# Mutating a minibinder against a shrimp mannose-binding protein

The starting design was a 65-residue minibinder that rested two helices, and the loop between them, against mannose-binding protein from Penaeus vannamei. All structures and outcomes described here were computed, with each predicted complex judged at its interface, and none was measured.

Target sequence: MKVLLFLTVVAVALGDDDVVDEDRGDSEYHFAWLHDGGRTYDWQGANSYCSSLGRGWKGISIETREENDFVTDVIEHHELPWVWTGGQRRGRDFVWPSGARFVGLNWSHTGGKKQPQPDNREQGGENCVAVLNDFYDDGVRWHDIACHHEKSIICERDD

Starting binder: SYEEKMKQSLYLLRVGKRGMEKYPGEERPREEYEHLMKLAIKVMLKKNPGLSKEQARAKLEAMIA

Backbone model:
């Protein structure tokens, strides 16, 4: 009985079984659309959702080709139109919430204007990084887009 | 399941439709709506392979009207 009470409190406080959808050794992932009824958010709201999951949870930072391949597989498997990342423009550069150096591993080469991404096309600036699923017949690629558009998000917590 | 994927598709189409209403002078919201429609059609056709893309679109538009 005491053990069950402690496990109940720990499970509620930590929430790992309910929060972690995928564990890849280096990072744990949460796929927001599986937990929030498919709700969508602007970029700030989506990243705030990730922070609300608990300590260390942030919008995804896609730091390696292997992690990019994983994100691509998730998007294709779930047939998603797109997801937000934690990536955003700061000045001339893009940054990740992890603090890792931003390397543009998967920018689209053929966006809507047949121009390489990022292209800062939208009025008011395109300051937020999303992964779009074949939006311009270009496969699963990164795009900079205006932050007010509503999408789901992949959240990440480093181990 | 098909029902869950279709419910999600219809929800996203309604979000896209509101985006076009909220930002009527912007090009991006219509582009996003058409992409959501493309994917929703794919979901419907997997379960209903006898429909054309045009028939699926008409059904989806009626469902979100």
């Amino acid at each position: 009985m005491k053990v069950l009470l402690f496990l109940t409190v720990v499970a509620v406080a930590l929430g790992d079984d309910d929060v972690v959808d995928e564990d890849r050794g280096d990072s744990e992932y949460h796929f927001a659309w599986l937990h929030d009824g498919g709700r969508t958010y602007d970029w700030q709201g989506a990243n705030s959702y990730c922070s609300s999951l608990g300590r260390g949870w942030k919008g995804i930072s896609i730091e390696t080709r292997e992690e990019n391949d994983f994100v691509t597989d998730v998007i294709e498997h779930h047939e998603l139109p797109w997801v937000w990342t934690g990536g955003q423009r700061r000045g001339r550069d893009f940054v990740w919430p992890s603090g890792a150096r931003f390397v543009g591993l998967n920018w689209s080469h053929t966006g809507g204007k047949k121009q390489p991404q990022p292209d800062n096309r939208e009025q008011g600036g395109e300051n937020c990084v999303a992964v779009l699923n074949d939006f311009y017949d270009d496969g699963v690629r990164w795009h900079d887009i205006a932050c007010h558009h509503e999408k789901s998000i992949i959240c990440e917590r480093d181990d | 399941s098909y029902e869950e994927k279709m419910k999600q598709s219809l929800y996203l189409l309604r979000v896209g439709k509101r985006g076009m209403e909220k930002y009527p002078g912007e090009e991006r919201p219509r582009e996003e709506y058409e992409h959501l429609m493309k994917l929703a059609i794919k979901v419907m056709l997997k379960k209903n392979p006898g429909l054309s893309k045009e028939q699926a679109r008409a059904k989806l538009e009626a469902m979100i009207a």

The binder's first helix lay against the target's Gly38, Arg39 and Pro81, while its loop reached His148. Its second helix laid His35, Leu36 and Leu39 over a patch formed by the target's Pro81, Trp82 and Phe135. Nearby, binder Glu27 and Glu31 formed salt bridges with target Arg121, and binder Glu32 with target Lys151.

## 1. p.Leu12Phe

With p.Leu12Phe in the first helix, predicted affinity was essentially unchanged. Leucine had touched the target's Pro81, and the larger ring also reached Thr40 and Leu80. Binder His35 lost its own contact with Pro81, which may have offset the gain. The starting design remained the running best.

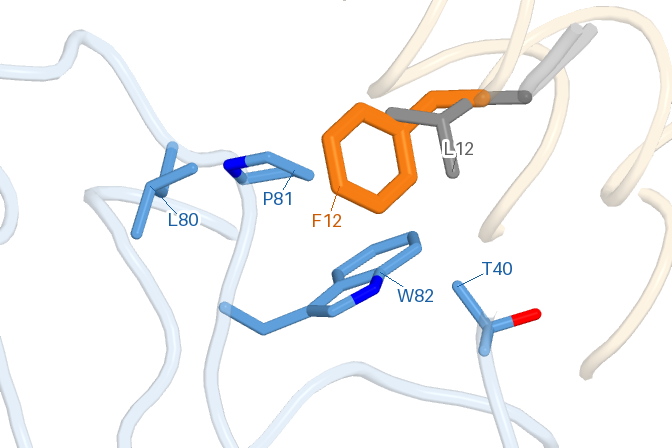
Position 12 in p.Leu12Phe, with the old side chain gray, the new one orange, and target Thr40, Leu80, Pro81 and Trp82 blue. Only one of the repeated predictions is pictured each time, with dashes for its possible hydrogen bonds; the text counts only contacts that most of the models share.

## 2. p.Gln8Asn

The p.Gln8Asn mutant performed about as well in silico as the running best. This first-helix glutamine had no consistent contact with the target, and the shorter asparagine only grazed target Gly38. Neither amide seemed to contribute much in this setting, and the glutamine stayed.

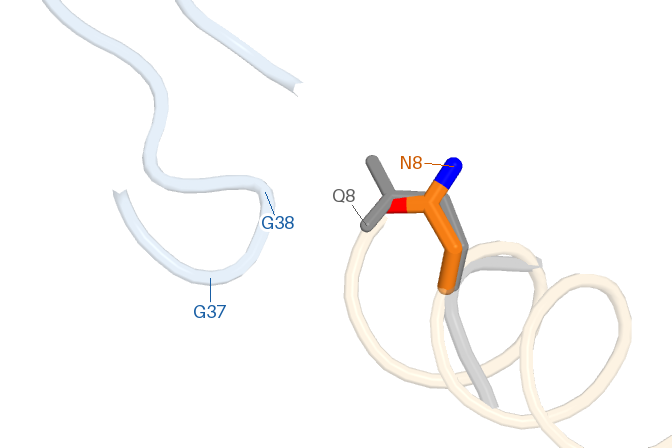
The p.Gln8Asn replacement beside target Gly37 and Gly38.

## 3. p.Arg28Glu

Predicted affinity fell with p.Arg28Glu, early in the second helix. Arginine had lain against the target's Glu122, Phe135, Ile145 and His149, though close to the positive Arg121 and Lys151. Glutamate gained a salt bridge to Arg121, but kept only Glu122 as a packing partner and put negative charge near both Glu122 and Glu126. That repulsion may have outweighed the new bridge, and the mutant was dropped.

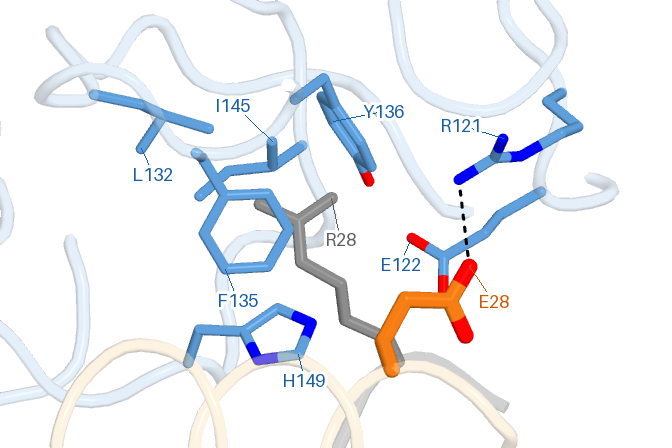
The p.Arg28Glu replacement among target Arg121, Glu122, Phe135, Ile145 and His149.

## 4. p.Glu26Val

In the loop, p.Glu26Val underperformed in silico and was set aside. Glutamate had hydrogen-bonded to the target's His148 while sitting near the like-charged Glu122. Valine cannot make that side-chain bond, and its branched shape might suit the loop poorly. The mutant's placement on the target was too uncertain, however, to support a firm explanation.

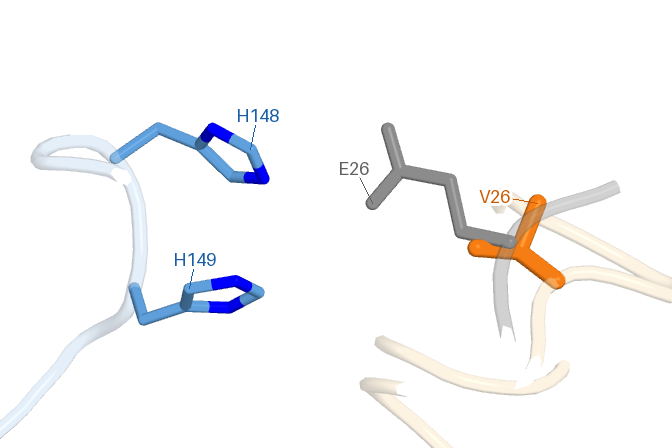
The p.Glu26Val mutant laid onto the earlier design's pose, near target His148 and His149.

## 5. p.His35Phe

Predicted affinity rose sharply with p.His35Phe in the second helix. Histidine had nestled against the target's Pro81, Trp82 and Phe135 and hydrogen-bonded to the backbone of Asn133. Phenylalanine gave up the bond, kept the packing and added Asp134, while binder Glu31 gained a hydrogen bond to target Tyr136. A nonpolar ring probably suited this largely hydrophobic patch better than a polar one. This mutant became the running best.

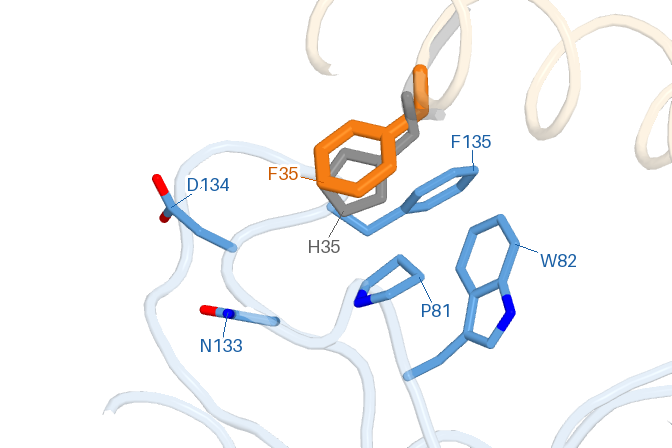
The p.His35Phe replacement against target Pro81, Trp82, Asn133, Asp134 and Phe135.

## 6. p.Met20Ile/p.Glu26Gln

The double mutant p.Met20Ile/p.Glu26Gln outperformed the running best in silico and took its place. Position 20, in the first helix, had no lasting target contact with either side chain. In the loop, glutamine removed a negative charge near the target's Glu122, although the hydrogen bond to His148 faded to a light touch. Elsewhere, binder Glu32 gained a hydrogen bond to target His149. Relief of repulsion was plausible, but neither replacement was tested alone.

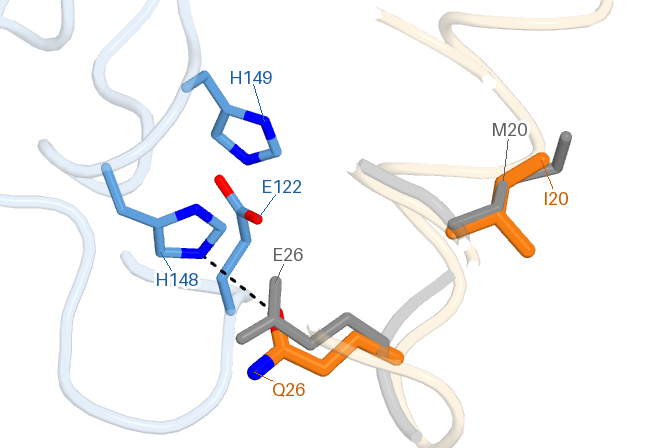
The p.Met20Ile/p.Glu26Gln mutant, shown with target Glu122, His148 and His149.

## 7. p.Glu31Ala

With p.Glu31Ala, predicted affinity fell steeply. This second-helix glutamate had formed a salt bridge with the target's Arg121, hydrogen-bonded to Tyr136 and leaned on Phe135. Alanine retained only the Phe135 contact, which suggested that the carboxylate's polar interactions mattered greatly. Glu31 was kept.

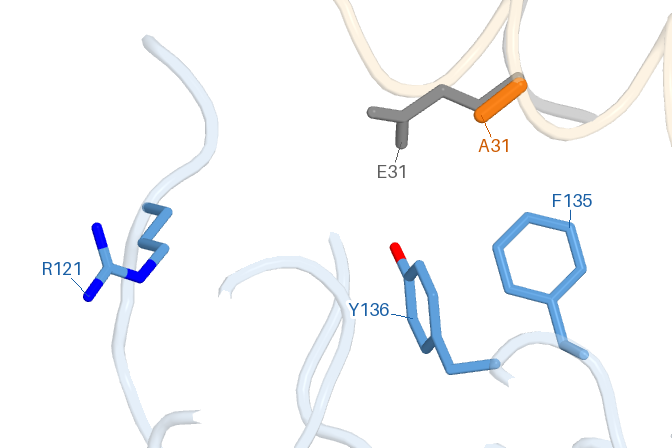
The p.Glu31Ala replacement facing target Arg121, Phe135 and Tyr136.

## 8. p.Pro29Glu

The p.Pro29Glu mutant, near the start of the second helix, outperformed the running best in silico. Proline had rested against the target's His149. Glutamate instead hydrogen-bonded to His148, a partner that binder position 26 had given up, and this apparently outweighed the nearby negative charge of target Glu122. The new running best carried Ile20, Gln26, Glu29 and Phe35.

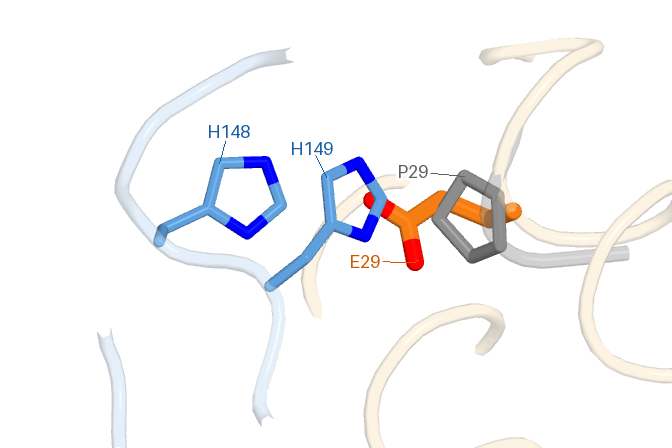
The p.Pro29Glu replacement next to target His148 and His149.

## 9. p.Arg28Val

Predicted affinity held about level with p.Arg28Val. In the running best, the arginine formed a salt bridge with the target's Glu122 and lay along Arg121, Phe135 and Ile145. Valine touched only Glu122. Losing those contacts may have been balanced by removing a positive charge beside Arg121. With no clear gain, Arg28 stayed.

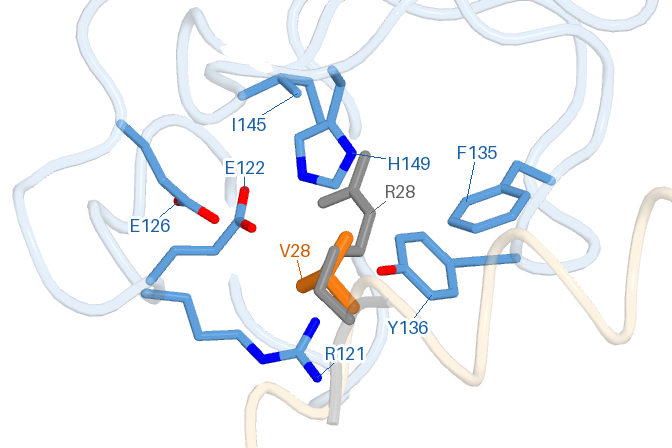
The p.Arg28Val replacement near target Arg121, Glu122, Phe135 and Ile145.

## 10. p.Phe35Gly/p.Leu36Glu

The p.Phe35Gly/p.Leu36Glu mutant underperformed by a wide margin in silico and was discarded. Glycine left only a faint contact with the target's Phe135 where the ring had covered the patch. Glutamate kept leucine's contacts with target Pro81 and Trp82 and even hydrogen-bonded to Trp82, but brought charge onto a nonpolar surface. Lost packing, the cost of burying charge and glycine's tendency to weaken helices could all have contributed.

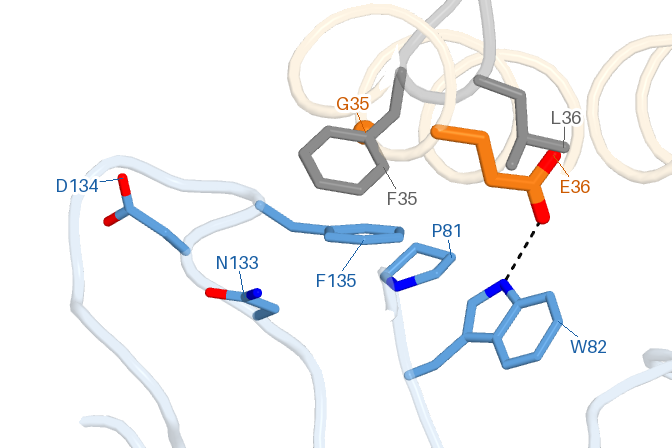
The p.Phe35Gly/p.Leu36Glu replacements over target Pro81, Trp82 and Phe135.

## 11. p.Ile20Met/p.Gln26Glu

Restoring the starting residues with p.Ile20Met/p.Gln26Glu left predicted affinity about the same. Position 20 still had no consistent partner. Gln26, which by now hydrogen-bonded to the target's Gln123, gave way to a glutamate that bonded to His148 near Glu122. The pair's earlier advantage thus seemed to depend on context, fading once binder Glu29 was present. Ile20 and Gln26 were retained.

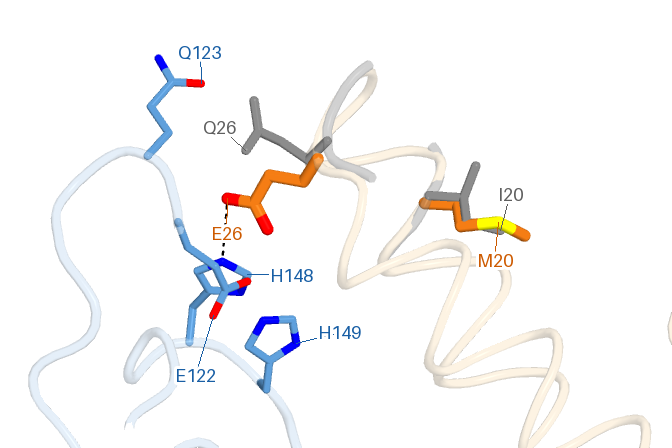
The p.Ile20Met/p.Gln26Glu mutant, shown with target Glu122, Gln123, His148 and His149.

## 12. p.Arg28Gly

The p.Arg28Gly mutant roughly matched the running best in silico, without displacing it. Arginine's salt bridge and packing disappeared, leaving glycine just brushing the target's His149. Binder Glu29 gained a hydrogen bond to that histidine, perhaps compensating. For all its contacts, the arginine appeared dispensable.

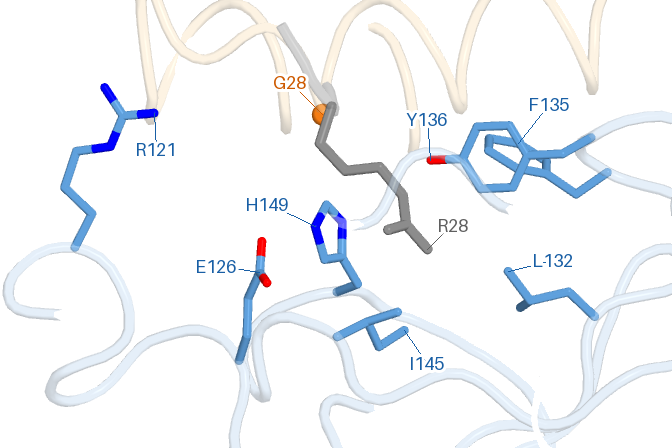
The p.Arg28Gly replacement near target Arg121, Phe135, Ile145 and His149.

## 13. p.Gln8Glu/p.Leu39Glu

Predicted affinity fell heavily with p.Gln8Glu/p.Leu39Glu. In the running best, Gln8 hydrogen-bonded to the backbone of the target's Gly38, and Leu39, in the second helix, touched Pro81. Neither glutamate held a contact. Glutamate lacks glutamine's hydrogen-bond donor and is a poor substitute for leucine against a proline ring, so either replacement could have been responsible. Both were dropped.

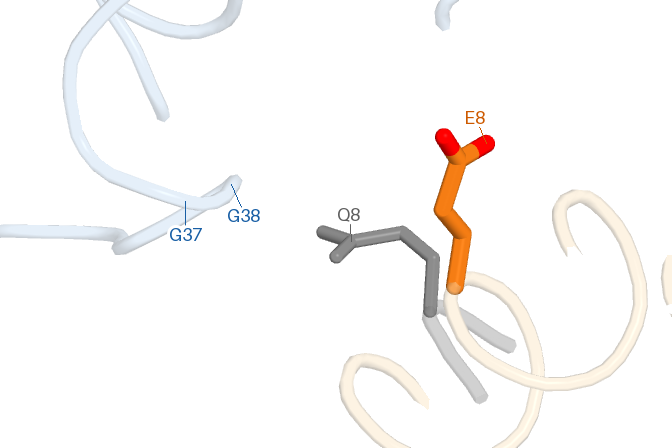
The p.Gln8Glu replacement beside target Gly37 and Gly38.

## 14. p.Tyr23Thr

The loop mutant p.Tyr23Thr underperformed in silico. Tyrosine's ring had lain against the target's His148, whereas threonine made no lasting contact, probably because it was too short to reach. Binder Arg28 also slipped away from target Phe135 and Ile145. The tyrosine stayed.

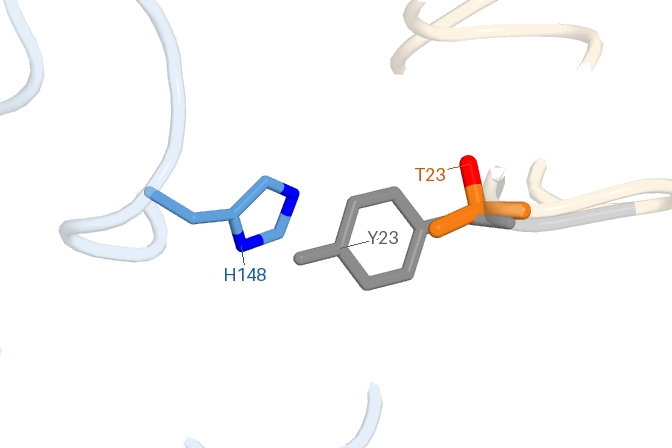
The p.Tyr23Thr replacement beside target His148.

## 15. p.Leu12Ala/p.Glu32Asp

A large fall in predicted affinity followed p.Leu12Ala/p.Glu32Asp. Alanine lost leucine's light contacts with the target's Thr40 and Pro81. In the second helix, aspartate still touched target Trp82 and hydrogen-bonded to His149, but lost glutamate's salt bridge to Lys151 and its contact with Phe135. Binder Tyr11 also lost its hydrogen bonds to target Thr40. Shorter reach at position 32 was a likely factor, though its share was not isolated, and neither replacement was kept.

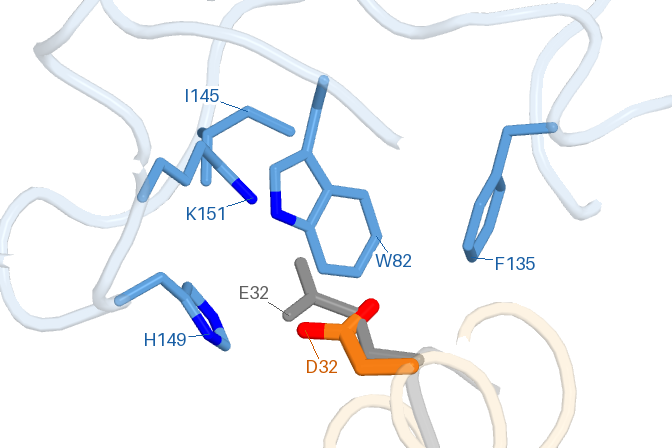
The p.Glu32Asp replacement among target Trp82, Phe135, His149 and Lys151.

## 16. p.Glu32Met/p.Phe35Met

In silico, p.Glu32Met/p.Phe35Met greatly underperformed the running best, which stood. Met32 fitted against the target's Trp82, Phe135, Ile145 and His149, but lost the salt bridge to Lys151 and the hydrogen bond to His149. Met35 touched only Phe135, giving up Pro81, Trp82 and Asp134. Hydrophobicity alone seemed unable to replace a well-placed charge and a broad ring, although the two losses could not be separated.

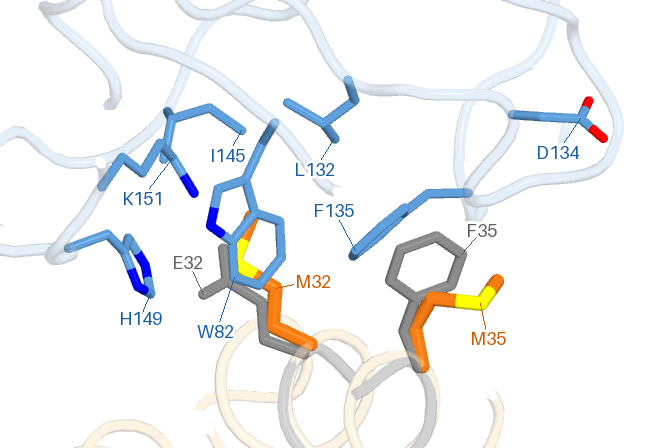
The p.Glu32Met/p.Phe35Met replacements near target Trp82, Asp134, Phe135, His149 and Lys151.

## 17. p.Arg28His

Predicted affinity hardly moved with p.Arg28His, so the running best was unchanged. Histidine gave up the salt bridge to the target's Glu122, but touched Phe135 and His149 and hydrogen-bonded to Tyr136. Like valine and glycine, it was tolerated, consistent with the idea that glutamate's negative charge had caused the earlier fall.

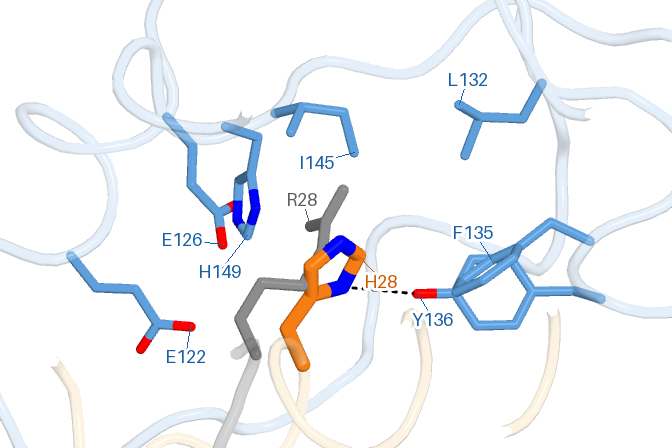
The p.Arg28His replacement near target Glu122, Phe135, Tyr136 and His149.

## The best design and what the target favors

The best design overall was mutant 8, carrying p.Met20Ile/p.Glu26Gln/p.Pro29Glu/p.His35Phe. It far outperformed the starting design in silico, and its interface was predicted with confidence.

Final binder: SYEEKMKQSLYLLRVGKRGIEKYPGQEREREEYEFLMKLAIKVMLKKNPGLSKEQARAKLEAMIA

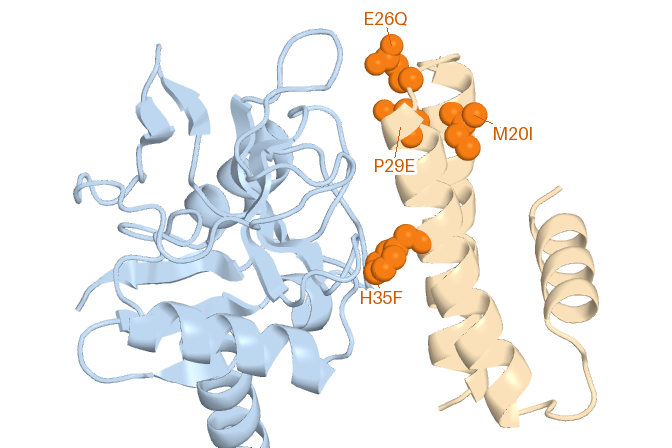
The final complex, with the target pale blue, the binder pale orange and the side chains that differ from the start as orange spheres.

The predictions favored an interface carried by the binder's second helix. The clearest preferences were phenylalanine at position 35, over the target's Pro81, Trp82 and Phe135, and glutamate at 31, reaching target Arg121 and Tyr136. Evidence from double mutants also pointed, less directly, to glutamate at 32 for target Lys151 and His149, leucines at 36 and 39 beside the hydrophobic patch, and glutamine at 8 for the backbone of target Gly38.

Around the target's His148, the predictions favored a ring at binder position 23 and a hydrogen-bonding glutamate at 29. Position 26 accepted glutamine or glutamate, while valine fared worse for uncertain reasons. Position 28 tolerated very different side chains, and extra bulk at 12 brought no predicted benefit.

The changes to avoid, by these predictions, were negative charge at binder position 28 near target Glu122 and Glu126, and loss of the carboxylate at 31 or the ring at 23. Shortening or neutralizing Glu32, giving up the ring at 35 and putting charge on the hydrophobic patch also looked unfavorable, though each was seen only alongside another replacement.